The starting design was a nanobody (VHH) of 115 residues, directed against small ribosomal subunit protein bS16 from unclassified Deltaproteobacteria.

Target sequence: MATCIRLARCGMRNQPHFRVVVADSRRPVSGKFIEVIGSYNPRSADKKLSINKERFDHWKKNGACLSRTISELITNS

Starting nanobody: EVQLVESGGGLVQTGDSLRLSCAASGSTYGFLHMAWFRQAPGKQRELVARVNILDNTEYADFAKVRFTISRDTAKQTVYLQMSSLRPEDTAVYYCAVRDNKTWYWGQGTQVTVSS

Residues are numbered sequentially along each chain, not by an antibody scheme. All structures and effects described here were computed, each effect resting on an assessment of the predicted interface, and none was measured.

The binder's CDR1 lay along the target's strand at Leu49 and Ile51 and reached its terminal Ser77. CDR2 sat against two target helices, near Phe56, Lys60 and Ile74, while framework residues Arg71 and Thr73 met target Asp57. CDR3 touched the target around Lys47 and at Ser77. Each variant was made from, and compared with, the best design so far, called the incumbent.

## Variant 1: K101R

Lys101, in CDR3, only grazed target Asn76 and Ser77. Carrying K101R, the binder was predicted to bind far worse than the starting design. No reliable pose emerged. Arginine keeps the charge, and the old residue's faint contacts do not explain so large a loss.

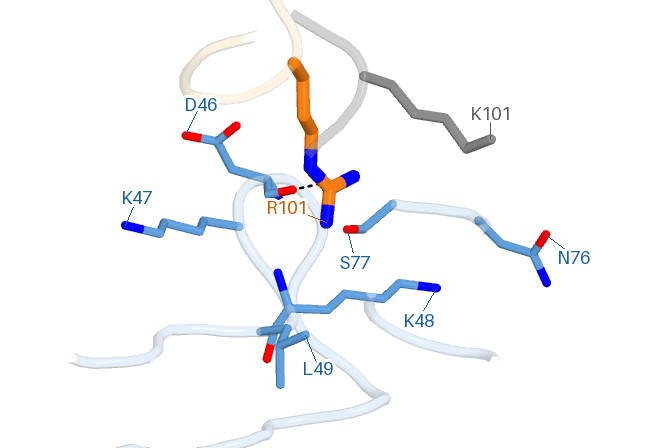
K101R near target Asn76 and Ser77, with the old side chain gray, the new one orange and target residues blue. In every panel, a dashed line is a polar contact in that particular model; the text follows the consensus of the predictions, so the two can differ.

## Variant 2: I53M

Ile53, in CDR2, packed against target Ile51, Lys53, Phe56 and Ile74, and made a backbone hydrogen bond to Lys60. The replacement lowered predicted affinity. Methionine lost the Ile74 and Lys60 contacts, and binder His33 lost its hydrogen bond to target Ser77. Compact, branched isoleucine probably fitted this hydrophobic patch better than a flexible chain.

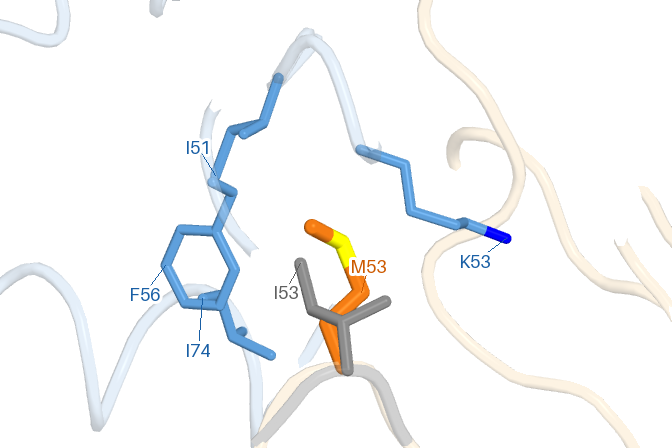
I53M among target Ile51, Lys53, Phe56 and Ile74.

## Variant 3: G30K

Gly30, in CDR1, hydrogen-bonded through its backbone to target Lys53. The predicted result of G30K was much poorer binding, and the model could not place the binder with confidence. Glycine allows close approach and unusual backbone angles, so adding a side chain may have crowded or reshaped the loop.

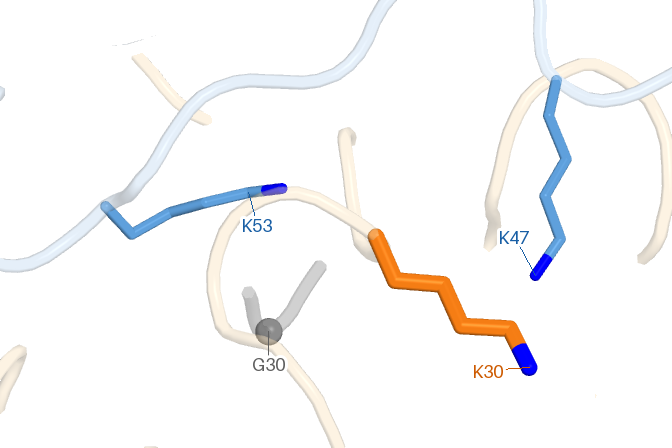
G30K, laid onto the earlier design's pose, near target Lys47 and Lys53.

## Variant 4: G30D

G30D put a negative charge on the same residue, beside target Lys53. Computed affinity turned out far lower, again without a dependable pose. Since both charges fared badly, space or backbone shape was a likelier cause than electrostatics.

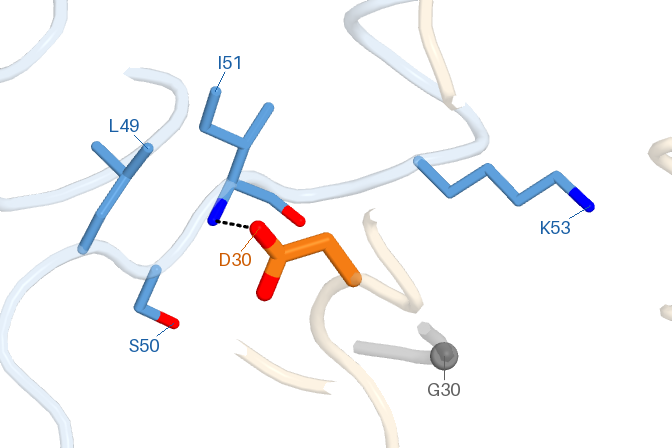
G30D near target Leu49, Ser50, Ile51 and Lys53.

## Variant 5: R98K

Arg98, in CDR3, hydrogen-bonded to the backbone of target Ser77. Carrying R98K, the binder was expected to bind much like the incumbent. Lysine made the same bond, suggesting that either long, positive side chain could serve. Arg98 was retained.

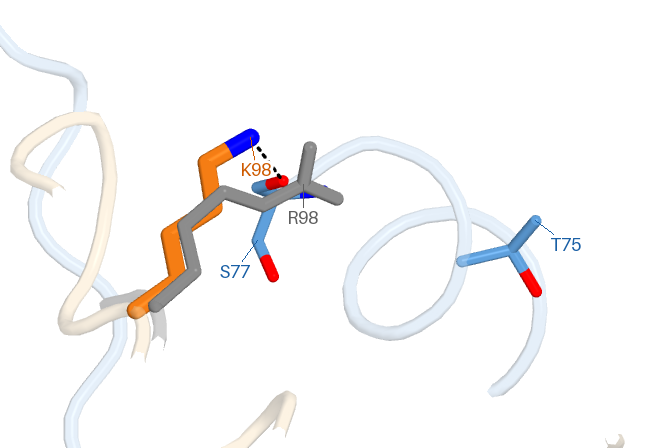
R98K beside target Thr75 and Ser77.

## Variant 6: L54M

Leu54, in CDR2, rested on target Phe56 and Ile74, with a backbone hydrogen bond to Lys60. The replacement raised predicted affinity, and this variant became the incumbent. Methionine kept the Ile74 and Lys60 contacts and traded Phe56 for Leu66 and Ser71, although binder Ile53 lost its own bond to target Lys60. The longer chain probably reached surface that leucine could not.

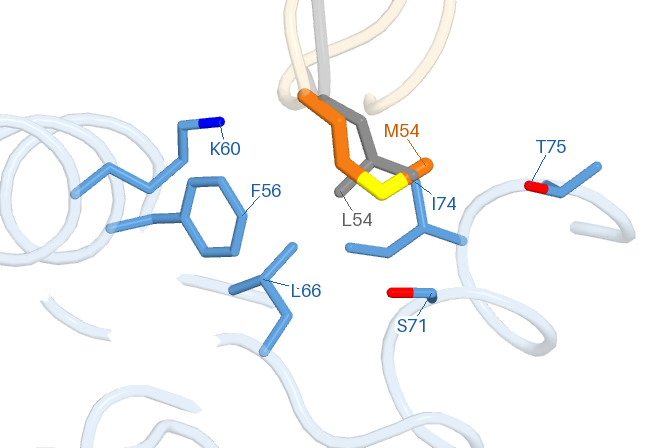
L54M among target Phe56, Lys60, Leu66, Ser71 and Ile74.

## Variant 7: N100F

Asn100, in CDR3, lay against target Lys47 and hydrogen-bonded to the backbone of Lys48. For N100F the prediction was much poorer binding, with no trustworthy pose. A phenyl ring cannot replace an amide's hydrogen bonds, and it was probably ill suited to this charged target loop.

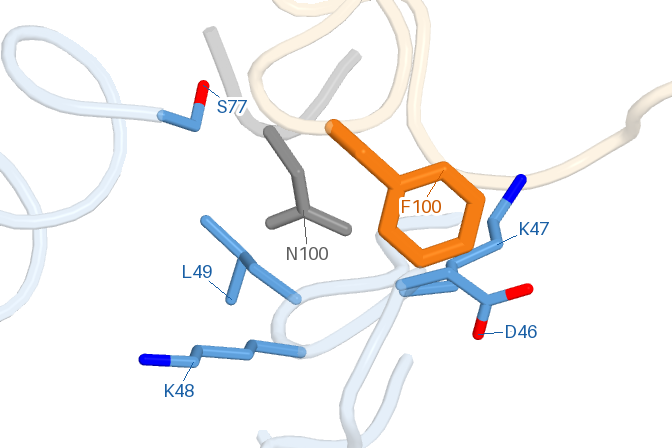
N100F, laid onto the earlier design's pose, near target Lys47, Lys48 and Leu49.

## Variant 8: R98Y

R98Y placed an aromatic ring where arginine had bonded to the backbone of target Ser77. Modelled affinity came out far lower. Tyrosine merely packed against Ser77. Binder His33 lost its packing on target Thr75, and binder Asn100 its bond to target Lys48. New packing elsewhere, on target Asp46 and Ile74, apparently could not make up for these losses.

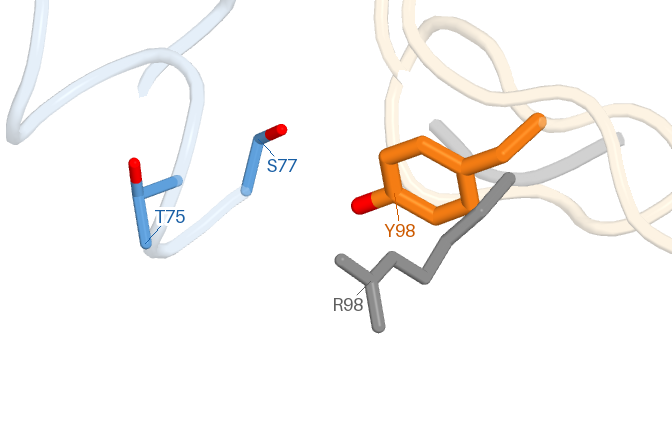
R98Y beside target Thr75 and Ser77.

## Variant 9: I53S

In the incumbent, Ile53 still touched target Ile51, Lys53, Phe56 and Ile74. With I53S, the binder was predicted to bind far worse, and its placement became uncertain. Small, polar serine presumably left the hydrophobic patch uncovered, a harsher change than methionine had been.

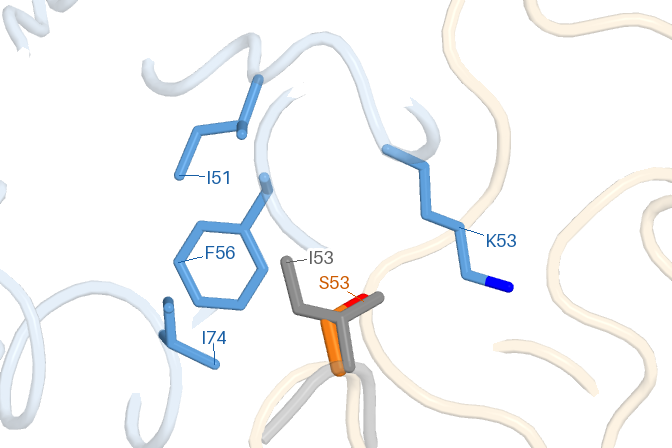
I53S among target Ile51, Lys53, Phe56 and Ile74.

## Variant 10: L32F

Leu32, in CDR1, packed only against target Leu49 in the incumbent. L32F increased computed affinity and was carried forward alongside L54M. The ring touched target Leu49, Ile51, Lys53, Ile74 and Ser77, spanning strand and helices. Binder His33 also exchanged its earlier Ser77 bond for bonds to the backbone of target Thr75 and Ser77. The larger side chain probably filled the space better and settled its neighbor.

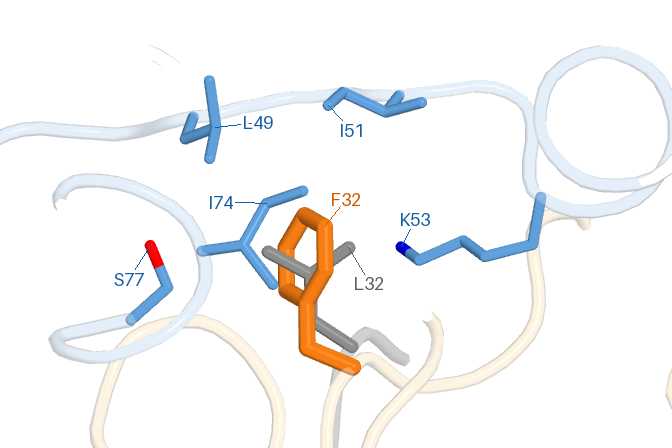
L32F among target Leu49, Ile51, Lys53, Ile74 and Ser77.

## Variant 11: G30D

G30D was tried on the new incumbent, where Gly30 just brushed target Lys53. The predicted outcome was much weaker binding, with no credible pose. A large loss from a residue making so little contact suggested that glycine mattered for loop shape or clearance.

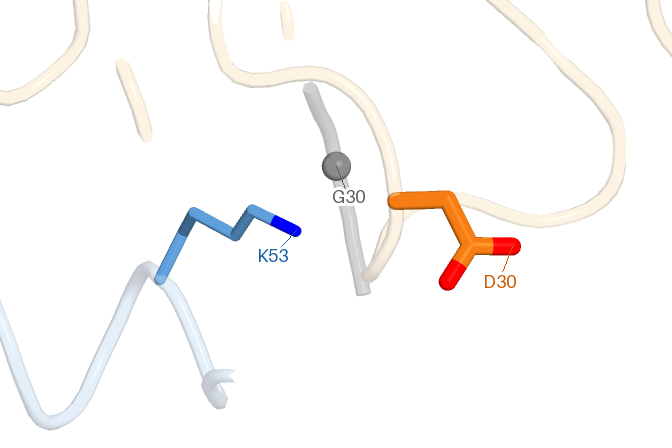
G30D, laid onto the earlier design's pose, near target Lys53.

## Variant 12: R98K

Arg98 now hydrogen-bonded to the backbone of both target Thr75 and Ser77. Predicted affinity following R98K was essentially unchanged, and arginine stayed. Lysine scarcely reached Ser77, and binder His33 lost its bond to that target residue, but binder Lys101 gained a backbone-to-backbone bond with it. That exchange, or the preserved charge, may have compensated.

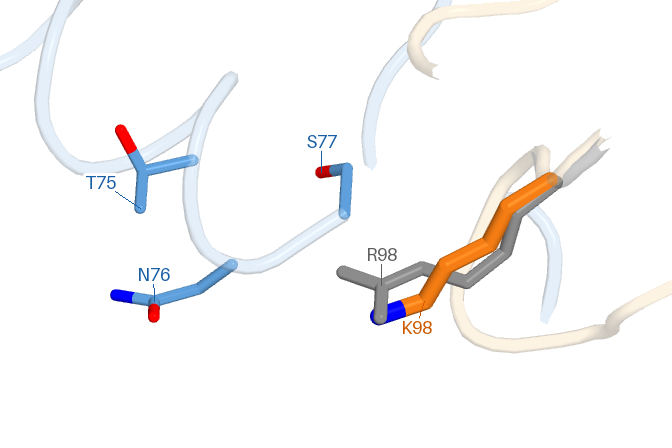
R98K beside target Thr75, Asn76 and Ser77.

## Variant 13: F31W

Phe31, in CDR1, made only glancing contact with target Lys53. Carrying F31W, the binder was predicted to bind about as well as the incumbent. Trp31 formed a backbone hydrogen bond to target Lys53, but its larger ring added no packing, which may explain the indifference. Phe31 was kept.

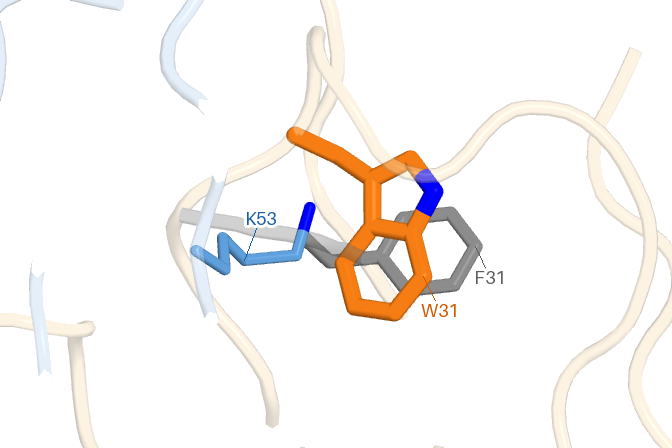
F31W near target Lys53.

## Variant 14: H33G

His33, in CDR1, hydrogen-bonded to the backbone of target Ile74, Thr75 and Ser77, and packed on Thr75. H33G sharply lowered predicted affinity. Glycine made no lasting contact with the target, although binder Arg98 gained packing on target Ser77. The imidazole had probably anchored the end of the target's helix.

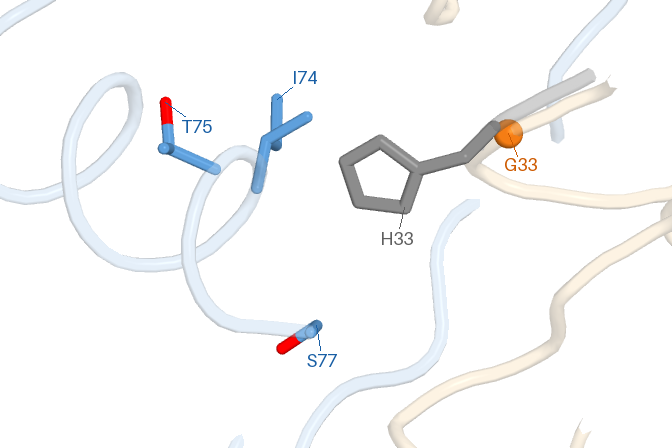
H33G beside target Ile74, Thr75 and Ser77.

## Variant 15: F32T

Phe32 bridged target Leu49, Ile51, Lys53, Ile74 and Ser77. For F32T the model indicated far poorer binding and found no convincing pose. Threonine was probably too short and polar to cover this largely hydrophobic surface.

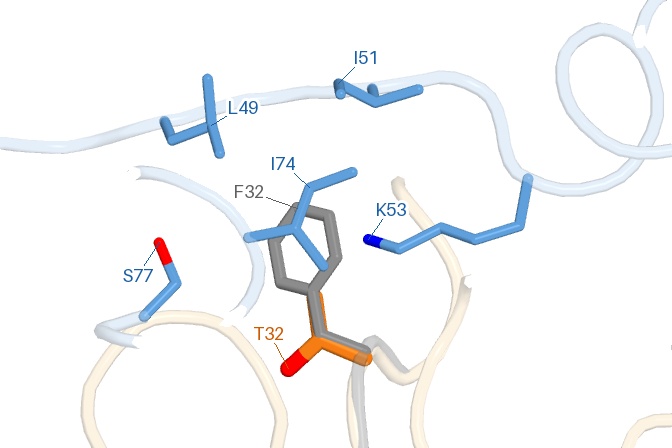
F32T, laid onto the earlier design's pose, among target Leu49, Ile51, Lys53, Ile74 and Ser77.

## Variant 16: F32M

F32M put a flexible hydrophobic chain in place of the same bridging ring. Expected affinity turned out lower, though the loss was smaller than with threonine. Methionine kept target Leu49, Ile51 and Ile74 and added Ser50, but lost Lys53 and Ser77. Together with the leucine comparison, this suggested that the ring's breadth mattered as well as its hydrophobicity.

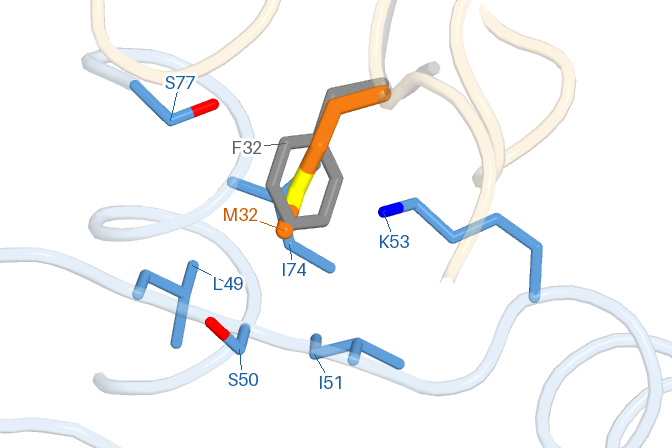
F32M among target Leu49, Ser50, Ile51, Lys53, Ile74 and Ser77.

## Variant 17: R98F

R98F replaced the side chain that bonded to the backbone of target Thr75 and Ser77. The variant was predicted to bind far worse than the incumbent, and no pose was well supported. Lysine had been tolerated while both aromatic residues fared badly, so the site probably favored a flexible, positive chain.

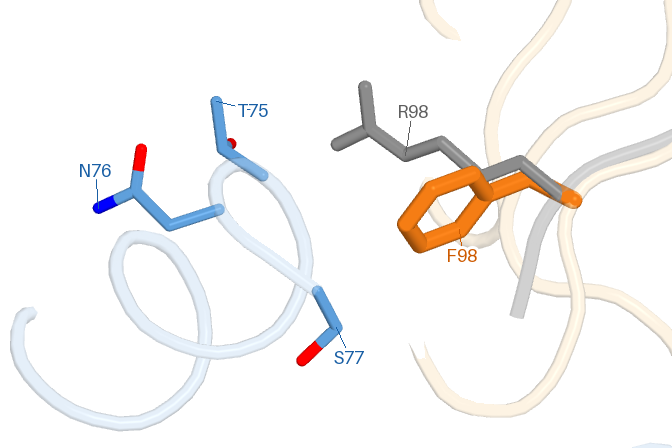
R98F, laid onto the earlier design's pose, near target Thr75, Asn76 and Ser77.

## Variant 18: H33S

H33S put a small hydroxyl-bearing residue where histidine bonded to the backbone of target Ile74, Thr75 and Ser77. The replacement greatly reduced computed affinity. Like glycine, serine held no stable target contact, and new contacts from binder Tyr29 and Arg98 did not compensate. Serine can form hydrogen bonds, but it probably lacked the reach.

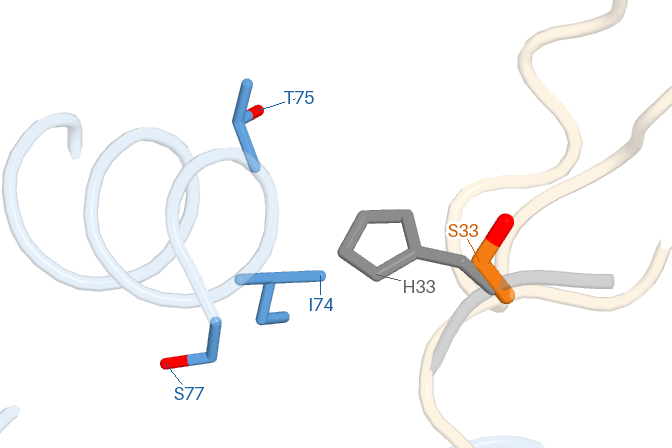
H33S beside target Ile74, Thr75 and Ser77.

## What the target favored

The best design overall carried L32F/L54M. It had a confidently modelled interface and was predicted to bind far better than the starting design.

Final nanobody: EVQLVESGGGLVQTGDSLRLSCAASGSTYGFFHMAWFRQAPGKQRELVARVNIMDNTEYADFAKVRFTISRDTAKQTVYLQMSSLRPEDTAVYYCAVRDNKTWYWGQGTQVTVSS

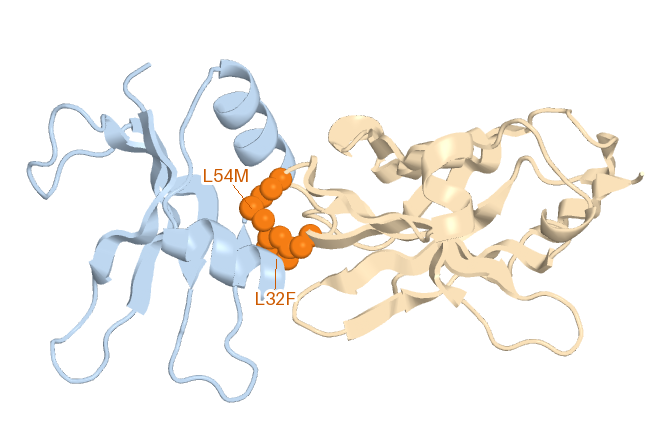
The whole final complex, with the target pale blue, the binder pale orange and the side chains that differ from the start as orange spheres.

The predictions favored well-fitted hydrophobic side chains over target Leu49, Ile51, Phe56, Leu66 and Ile74. On the binder, this meant a broad aromatic ring at position 32, branched isoleucine at 53 and long, flexible methionine at 54. The target's exposed terminal backbone favored polar partners with reach: histidine at binder position 33, and arginine or lysine at 98. Binder Asn100 supplied a further hydrogen bond, to the backbone of target Leu49 in the final model.

Salt bridges joined binder Asp55, Arg71 and Asp99 to target Lys60, Asp57 and Lys53, respectively, but these were never varied, so their contribution remained untested.

The predictions argued against small residues at binder positions 32, 33 and 53, aromatic rings at 98 and 100, and arginine in place of Lys101. They also favored keeping Gly30, where a charged side chain of either sign was heavily penalized.